The target was a thioesterase superfamily protein from Sphingomonadales, possibly a single domain of it: MKDFSLPLTATAESIDELGHVNNAVWVQWIQQVATGHWDAVAPESHKQAYIWVVVRHEIDYLRALGPGETVIARTWVADKPQGARFDRFMEFTGQDGKVHVRARTVWALLDKASGRPLRVTDAIVAPFAE

The starting binder was a nanobody (VHH) of 121 residues: QVQLVESGGGLVQAGGSLRLSCAASGYTSNIKGFGWFRQAPGKEREGVAAMSTELGLYLYADSVKGRFTISRDKGKNTVYLQMDSLKPEDTATYYCAAVERDKKGKLTLHWGQGTQVTVSS

Folding the sequences together gives this model.
């Protein structure tokens, strides 16, 4: 699957009492990057028909990130969905090449109008592969 | 190697606008993302805006949302930061950064030398 990357740095408001990026901020970045990917690649018809909800985050907090420090966010989706679910992966890497945070997020596809789960079809996956 | 040159900084009154440019040169085919960062005297460098080169994915700092826009000229490897409704607290040196994937797949961050923006009250 195609991946993409962008650089990120914490603001002072993101720093907790330990002098590091708050763990909740990492979740916010994970969700912002994921929803941005969908918004960028999905056809308008898909955006009007479908909504994604998170059902699970698995996050490894491997290295703290201090103020003014920069990470590169890299994200991709799994090769295949499973039923109504689709896995997304994300790594946040420091300038030294070491991983600060690694995440797997399980998204569930819902019909926007009814709220019922829908099978993730090949047509829905295809824009992420390009 | 990838080289980044910023331009477009200057002195502007509060409420004004400025457009920064960042020209990328060298082996630019493997650039995967761009960012604008700023550093005021005595403060840490902070992220302002970022984008991927292959998608329309954009992220903005909360302090600049709705006022600043990152964009890219397709084919010219130039990224811009349009800054509207400028405030004195936006005064800083602004840096362009690019994410490159090297031949081994390693991600490397390249920095420009910066351009000064001064917003007078």
């Amino acid at each position: 699957m195609k991946d993409f990357s962008l650089p990120l740095t914490a603001t002072a408001e993101s720093i907790d009492e330990l002098g590091h990026v708050n763990n909740a901020v990492w979740v916010q970045w994970i969700q912002q990057v994921a929803t941005g990917h969908w918004d960028a690649v999905a056809p308008e018809s898909h955006k009007q028909a479908y909504i994604w909800v998170v059902v699970r985050h698995e996050i490894d907090y491997l290295r703290a990130l201090g103020p003014g420090e920069t990470v590169i966010a890299r994200t991709w989706v799994a090769d295949k969905p499973q039923g109504a679910r689709f896995d997304r992966f994300m790594e946040f890497t420091g300038q030294d090449g070491k991983v600060h945070v690694r995440a797997r997020t399980v998204w569930a596809l819902l019909d926007k109008a009814s709220g019922r789960p829908l099978r993730v079809t090949d047509a829905i996956v295809a824009p992420f592969a390009e | 190697q990838v080289q980044l040159v910023e331009s477009g900084g200057g002195l502007v009154q509060a409420g004004g606008s400025l457009r920064l440019s960042c020209a990328a040169s060298g082996y630019t085919s493997n650039i995967k993302g761009f960012g604008w960062f700023r550093q005021a005297p005595g403060k840490e460098r902070e992220g302002v805006a970022a984008m991927s080169t292959e998608l329309g994915l954009y992220l903005y700092a909360d302090s600049v949302k709705g006022r600043f826009t990152i964009s890219r000229d397709k084919g010219k490897n130039t990224v811009y930061l349009q800054m509207d409704s400028l405030k004195p607290e936006d005064t800083a040196t602004y840096y362009c950064a690019a994410v490159e994937r090297d031949k081994k797949g390693k991600l490397t961050l390249h920095w420009g030398q910066g351009t000064q923006v001064t917003v007078s009250s």

The site combined the target's N-terminal stretch around Phe4 to Pro7, a helical surface from Gln32 to Val41, and a patch including Thr70, Ile72, Arg74 and Gln95. The binder's CDR2 faced the N-terminal stretch and the helix, while CDR3 lay mainly over Pro7 and the patch. Numbering runs sequentially along each chain, without an antibody numbering scheme.

All structures and binding outcomes here came from computation, not measurement. Each variant was made from, and compared with, the best design so far, called the parent. Substitutions always refer to the binder.

## Variant 1: p.Leu57Ile

Leu57, in CDR2, rested against Gly36 of the target helix. With isoleucine there, predicted binding was unchanged, and the parent was retained. Ile57 also reached the target's Phe4 and His37, but the binder's Trp111 lost its hydrogen bond to target Gln95, so gains and losses may have cancelled.

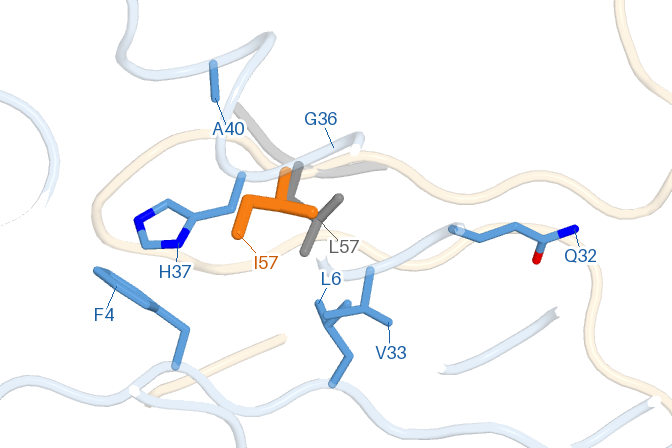
The p.Leu57Ile substitution near target Phe4, Gly36 and His37, with the old side chain gray, the new one orange and target residues blue. These views use one predicted model apiece and draw its polar contacts as dashes; the discussion ignores those that don't recur across predictions.

## Variant 2: p.Gly56Asp/p.Leu107Phe

Gly56 in CDR2 only grazed target Ala40, while Leu107 in CDR3 lay against target Ile72 and Arg74. The predicted effect was negative. Asp56 remained peripheral and Phe107 added target Ser5, but binder Leu109 lost contact with Pro7, and the Trp111 hydrogen bond disappeared. The larger ring may have displaced its neighbours, although the aspartate could also have been responsible.

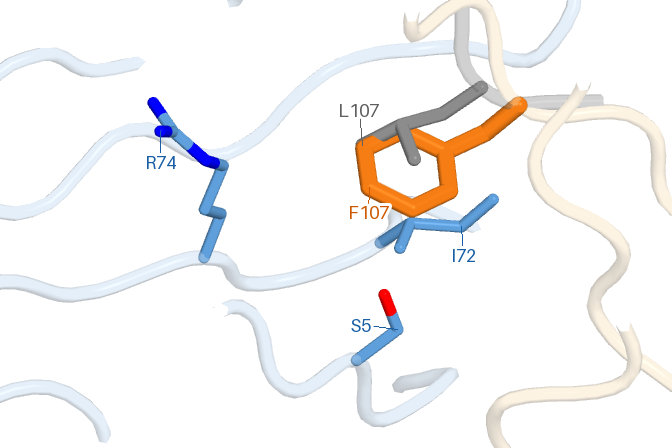
The p.Leu107Phe substitution beside target Ser5, Ile72 and Arg74.

## Variant 3: p.Leu55Met

Leu55, in CDR2, packed against the target's Phe4 and His37. Methionine left predicted binding about the same and was not adopted. It kept these partners and added Val41, but a longer, more flexible chain costs more to immobilize, which may have offset the extra contact.

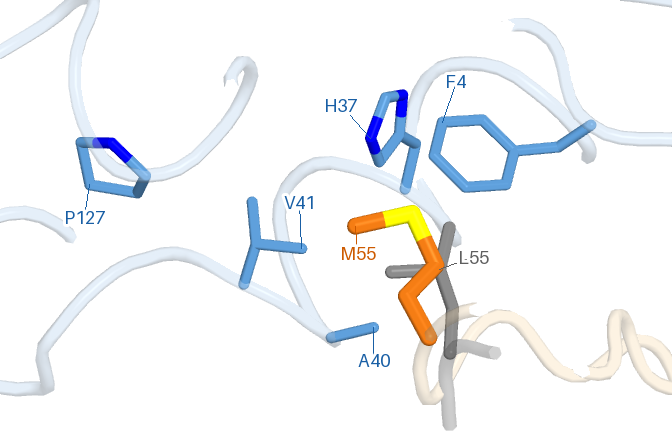
The p.Leu55Met substitution among target Phe4, His37 and Val41.

## Variant 4: p.Ser52Leu/p.Arg101Gln

Ser52 in CDR2 brushed target Ser5. Arg101 in CDR3 formed a salt bridge with target Asp3, while also lying near the like-charged Arg74. Predicted binding was greatly reduced, and the complex could not be modelled reliably. Glutamine cannot form a salt bridge, and leucine may have crowded the target's N-terminal stretch, but the two effects could not be separated.

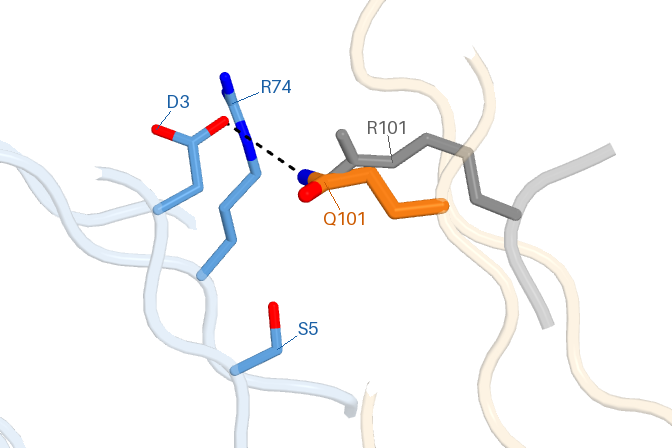
The p.Arg101Gln substitution with target Asp3, Ser5 and Arg74.

## Variant 5: p.Leu55Val

This variant returned to Leu55 and its target partners Phe4 and His37. Predicted binding improved greatly, and the variant became the parent. Val55 touched Phe4, His37 and Val41, just as methionine had, so the contacts alone did not explain the gain. A compact, beta-branched side chain may have let CDR2 settle closer. Consistent with this, binder Leu57 now made broader contact with the target.

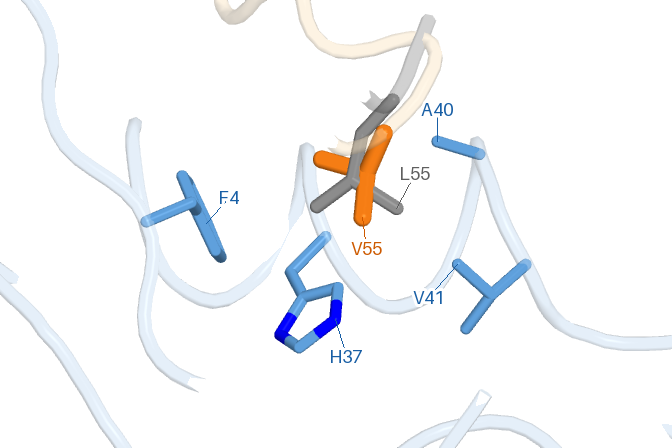
The p.Leu55Val substitution among target Phe4, His37 and Val41.

## Variant 6: p.Ser52Leu/p.Gly56Ser

In the new parent, Ser52 lay against target Phe4, and Gly56 still skimmed Ala40. The predicted effect was strongly negative, with no dependable binding arrangement. Both variants containing Leu52 had now behaved this way, suggesting limited room there, although leucine was never tested alone. Losing glycine's backbone freedom may also have mattered.

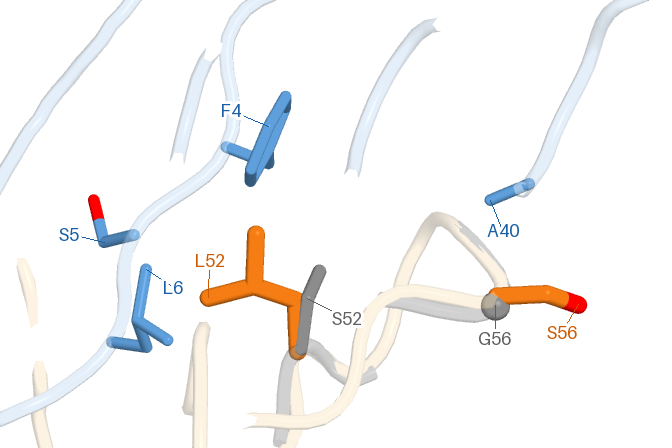
The p.Ser52Leu/p.Gly56Ser variant laid onto the parent's pose, near target Phe4, Ser5, Leu6 and Ala40.

## Variant 7: p.Leu57Tyr

Leu57 now occupied a largely nonpolar site formed by target Phe4, Leu6, Val33, Gly36 and His37. Tyrosine was expected to hurt binding. It formed a hydrogen bond to the target backbone at Gln32, and binder Leu59 gained contact with Leu8, but position 57 lost Val33 and His37. The flat ring probably fitted less well than a branched aliphatic chain, and the hydrogen bond did not appear to compensate.

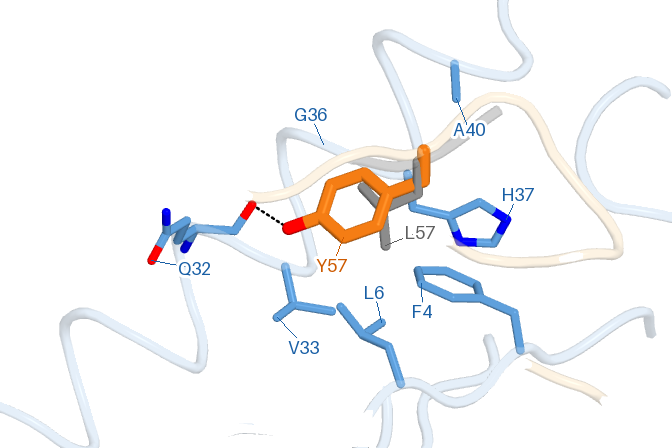
The p.Leu57Tyr substitution with target Phe4, Leu6, Gln32 and Gly36.

## Variant 8: p.Met51Leu

Met51, in CDR2, made only glancing contact with target Ser5 and Leu6. Leucine reduced predicted binding. Its contacts were equally faint and offered no explanation, though an effect on the internal packing that supports CDR2 was possible.

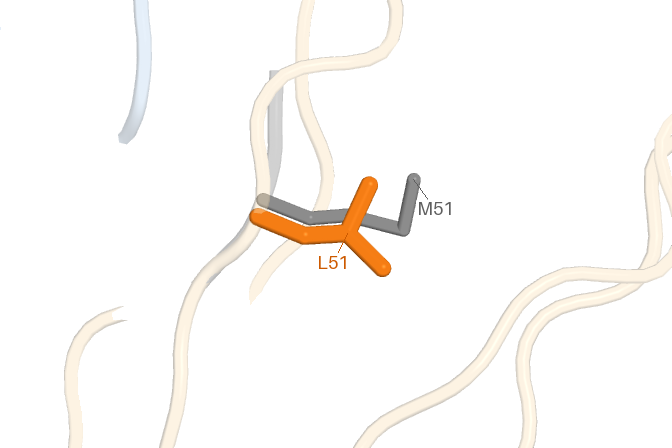
The p.Met51Leu substitution, with no target residue close enough to be drawn.

## Variant 9: p.Leu109Ile

Leu109, in CDR3, sat against target Thr70, Ile72 and Gln95. The isomer had a negative predicted effect. Ile109 no longer reached Thr70, and binder Leu57 lost contact with Leu6. Moving the branch nearer the backbone probably left this patch less well covered.

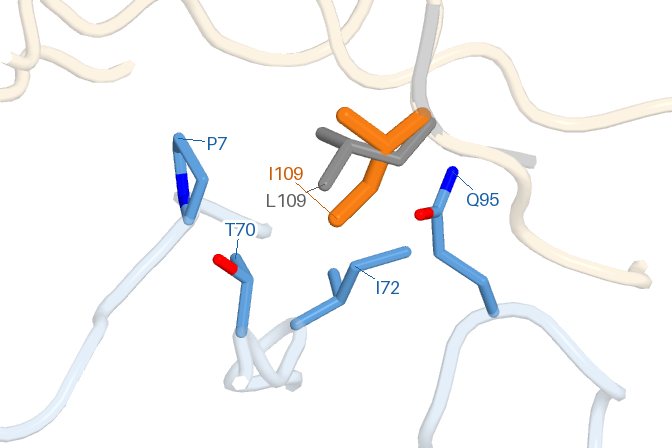
The p.Leu109Ile substitution beside target Thr70, Ile72 and Gln95.

## Variant 10: p.Gly56Tyr/p.Thr108Leu

Gly56 and the CDR3 residue Thr108 lay at the margins, just touching target Ala40 and Ile72, respectively. Together, the substitutions were expected to hurt binding. Neither larger side chain engaged the target further, although binder Val55 gained contact with Ala40. The contacts did not account for the loss, which may have reflected altered loop conformation.

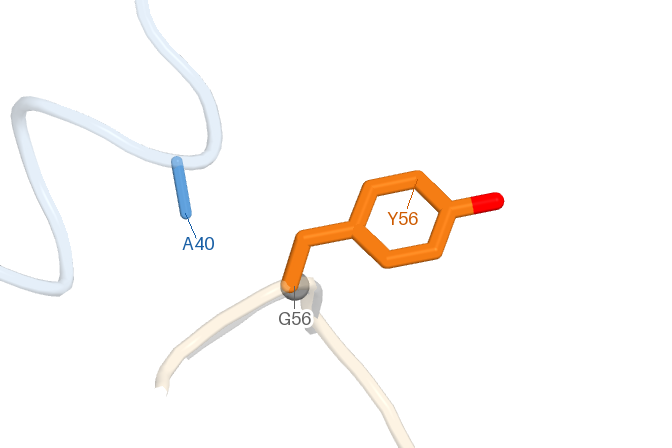
The p.Gly56Tyr substitution near target Ala40.

## Variant 11: p.Leu57Ile

The first substitution recurred, now alongside Val55, with Leu57 contacting target Phe4, Leu6, Val33, Gly36 and His37. Predicted binding was improved, and Ile57 was carried forward. It kept all those partners except Val33, so any advantage probably lay in shape or rigidity. A substitution that had been neutral thus became favorable once a nearby residue had changed.

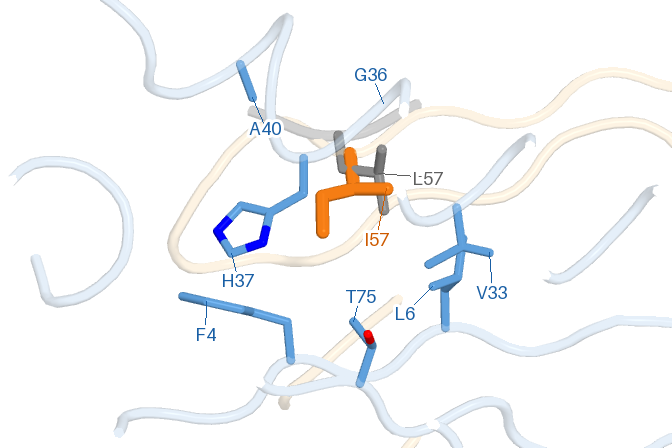
The p.Leu57Ile substitution among target Phe4, Leu6, Gly36 and His37.

## Variant 12: p.Ile57Thr

Ile57 was seated against target Phe4, Leu6, Gly36 and His37. With threonine, predicted binding was sharply reduced. Thr57 gained Ala40 but lost Leu6 and His37, and contacts shifted elsewhere, including the loss of that between binder Leu109 and Pro7. Threonine is also beta-branched, but it is smaller and polar, suggesting that this site needed nonpolar volume.

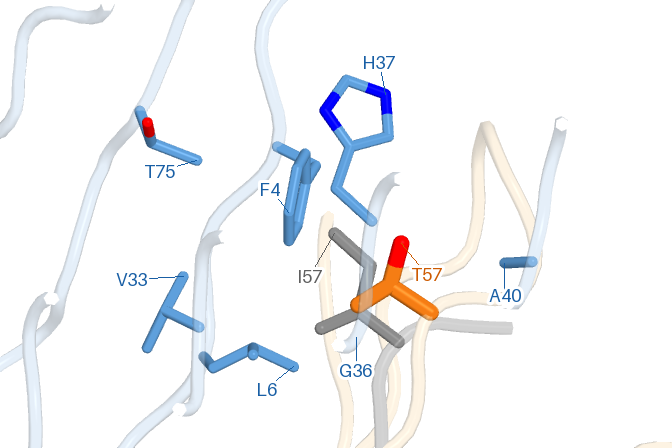
The p.Ile57Thr substitution with target Phe4, Leu6, Gly36, His37 and Ala40.

## Variant 13: p.Lys104Ser

Lys104, in CDR3, had no persistent contact with the target. Predicted binding was unchanged by serine, and the parent stood. Ser104 also stayed clear of the target, as would fit an exposed position. Binder Arg101 was no longer close to target Arg74, but this brought no evident benefit.

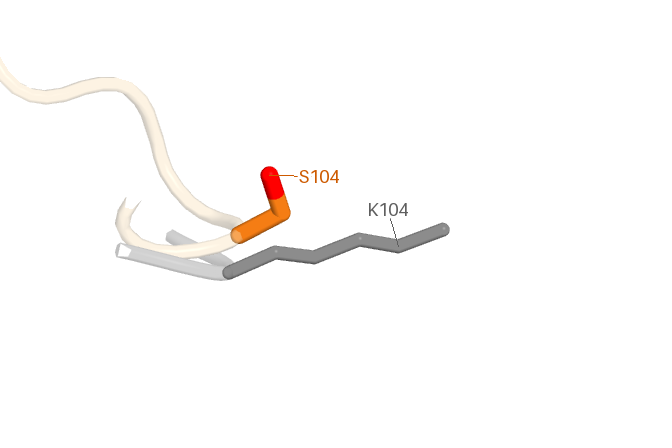
The p.Lys104Ser substitution, with no target residue near enough to be drawn.

## Variant 14: p.Gly33Ser/p.Tyr58Arg

Gly33 in CDR1 lightly touched target Ser5, and Tyr58 in CDR2 made no lasting contact. The predicted effect was positive, and both substitutions entered the parent. Ser33 formed a hydrogen bond to the backbone of target Ser5 and packed against Leu6, while Arg58 stayed off the interface. The Trp111 hydrogen bond to Gln95 returned, although some CDR2 contacts, including Val55 with Val41, were lost. Serine's anchoring of the target strand was a plausible cause, but it was not isolated from the arginine.

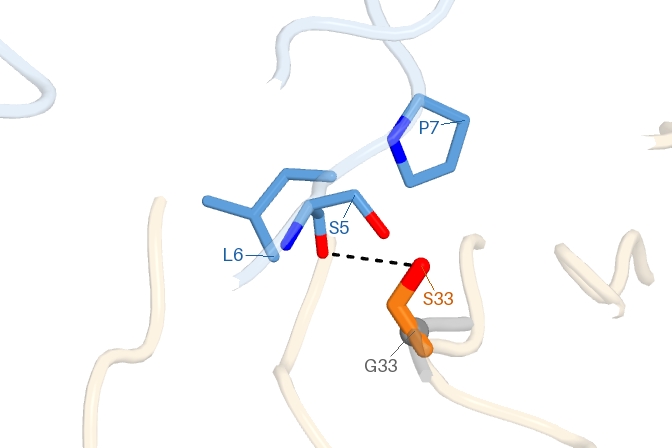
The p.Gly33Ser substitution beside target Ser5, Leu6 and Pro7.

## Variant 15: p.Ser33Phe

Ser33 bonded to the target backbone at Ser5 and rested against Leu6. Phenylalanine was expected to hurt binding severely, and no trustworthy complex emerged. It lacks the hydroxyl and was probably too bulky for a space that had accepted glycine and serine.

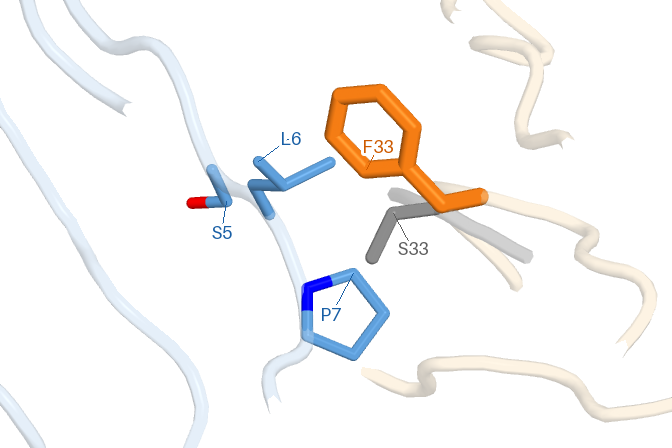
The p.Ser33Phe substitution with target Ser5, Leu6 and Pro7.

## Variant 16: p.Ile57Arg

In this parent, Ile57 contacted target Phe4, Leu6, Val33 and Gly36. Arginine greatly reduced predicted binding and left the binder's placement uncertain. Burying a long, charged side chain among these nonpolar residues would probably be costly.

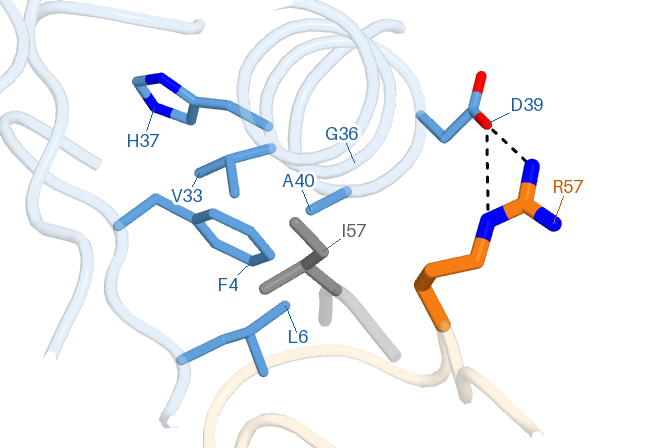
The p.Ile57Arg substitution among target Phe4, Leu6, Val33 and Gly36.

## The resulting design

The best design was variant 14, carrying p.Gly33Ser/p.Leu55Val/p.Leu57Ile/p.Tyr58Arg: QVQLVESGGGLVQAGGSLRLSCAASGYTSNIKSFGWFRQAPGKEREGVAAMSTEVGIRLYADSVKGRFTISRDKGKNTVYLQMDSLKPEDTATYYCAAVERDKKGKLTLHWGQGTQVTVSS

Its interface was modelled with confidence, and its predicted binding was greatly improved over the start.

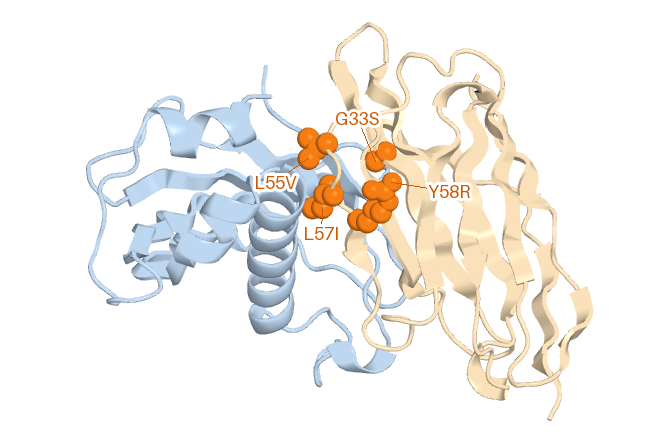
The whole final complex, with the target pale blue, the binder pale orange and side chains that differ from the start as orange spheres.

## What the target wanted

The predictions favored closely fitting aliphatic residues in the binder's CDR2: compact valine at position 55, against target Phe4, and isoleucine at 57, among Phe4, Leu6, Val33 and Gly36. At position 33, they favored a small residue, with serine able to bond to the target strand. In CDR3, leucine was preferred to isoleucine at 109, over Thr70 and Gln95.

The rest of the modelled interface rested on residues never varied alone. These included binder Phe37 and Val99 around target Pro7, Leu59 on Leu6, Leu107 on Ile72, Arg101 paired with Asp3, and Trp111 bonded to Gln95.

The predictions argued against bulk at 33, against aromatic, polar or charged residues at 57, and against leucine at 51. Less certainly, since the evidence came from paired substitutions, they discouraged enlarging Ser52 or replacing Gly56. Throughout, they favored a good fit over simply adding contacts.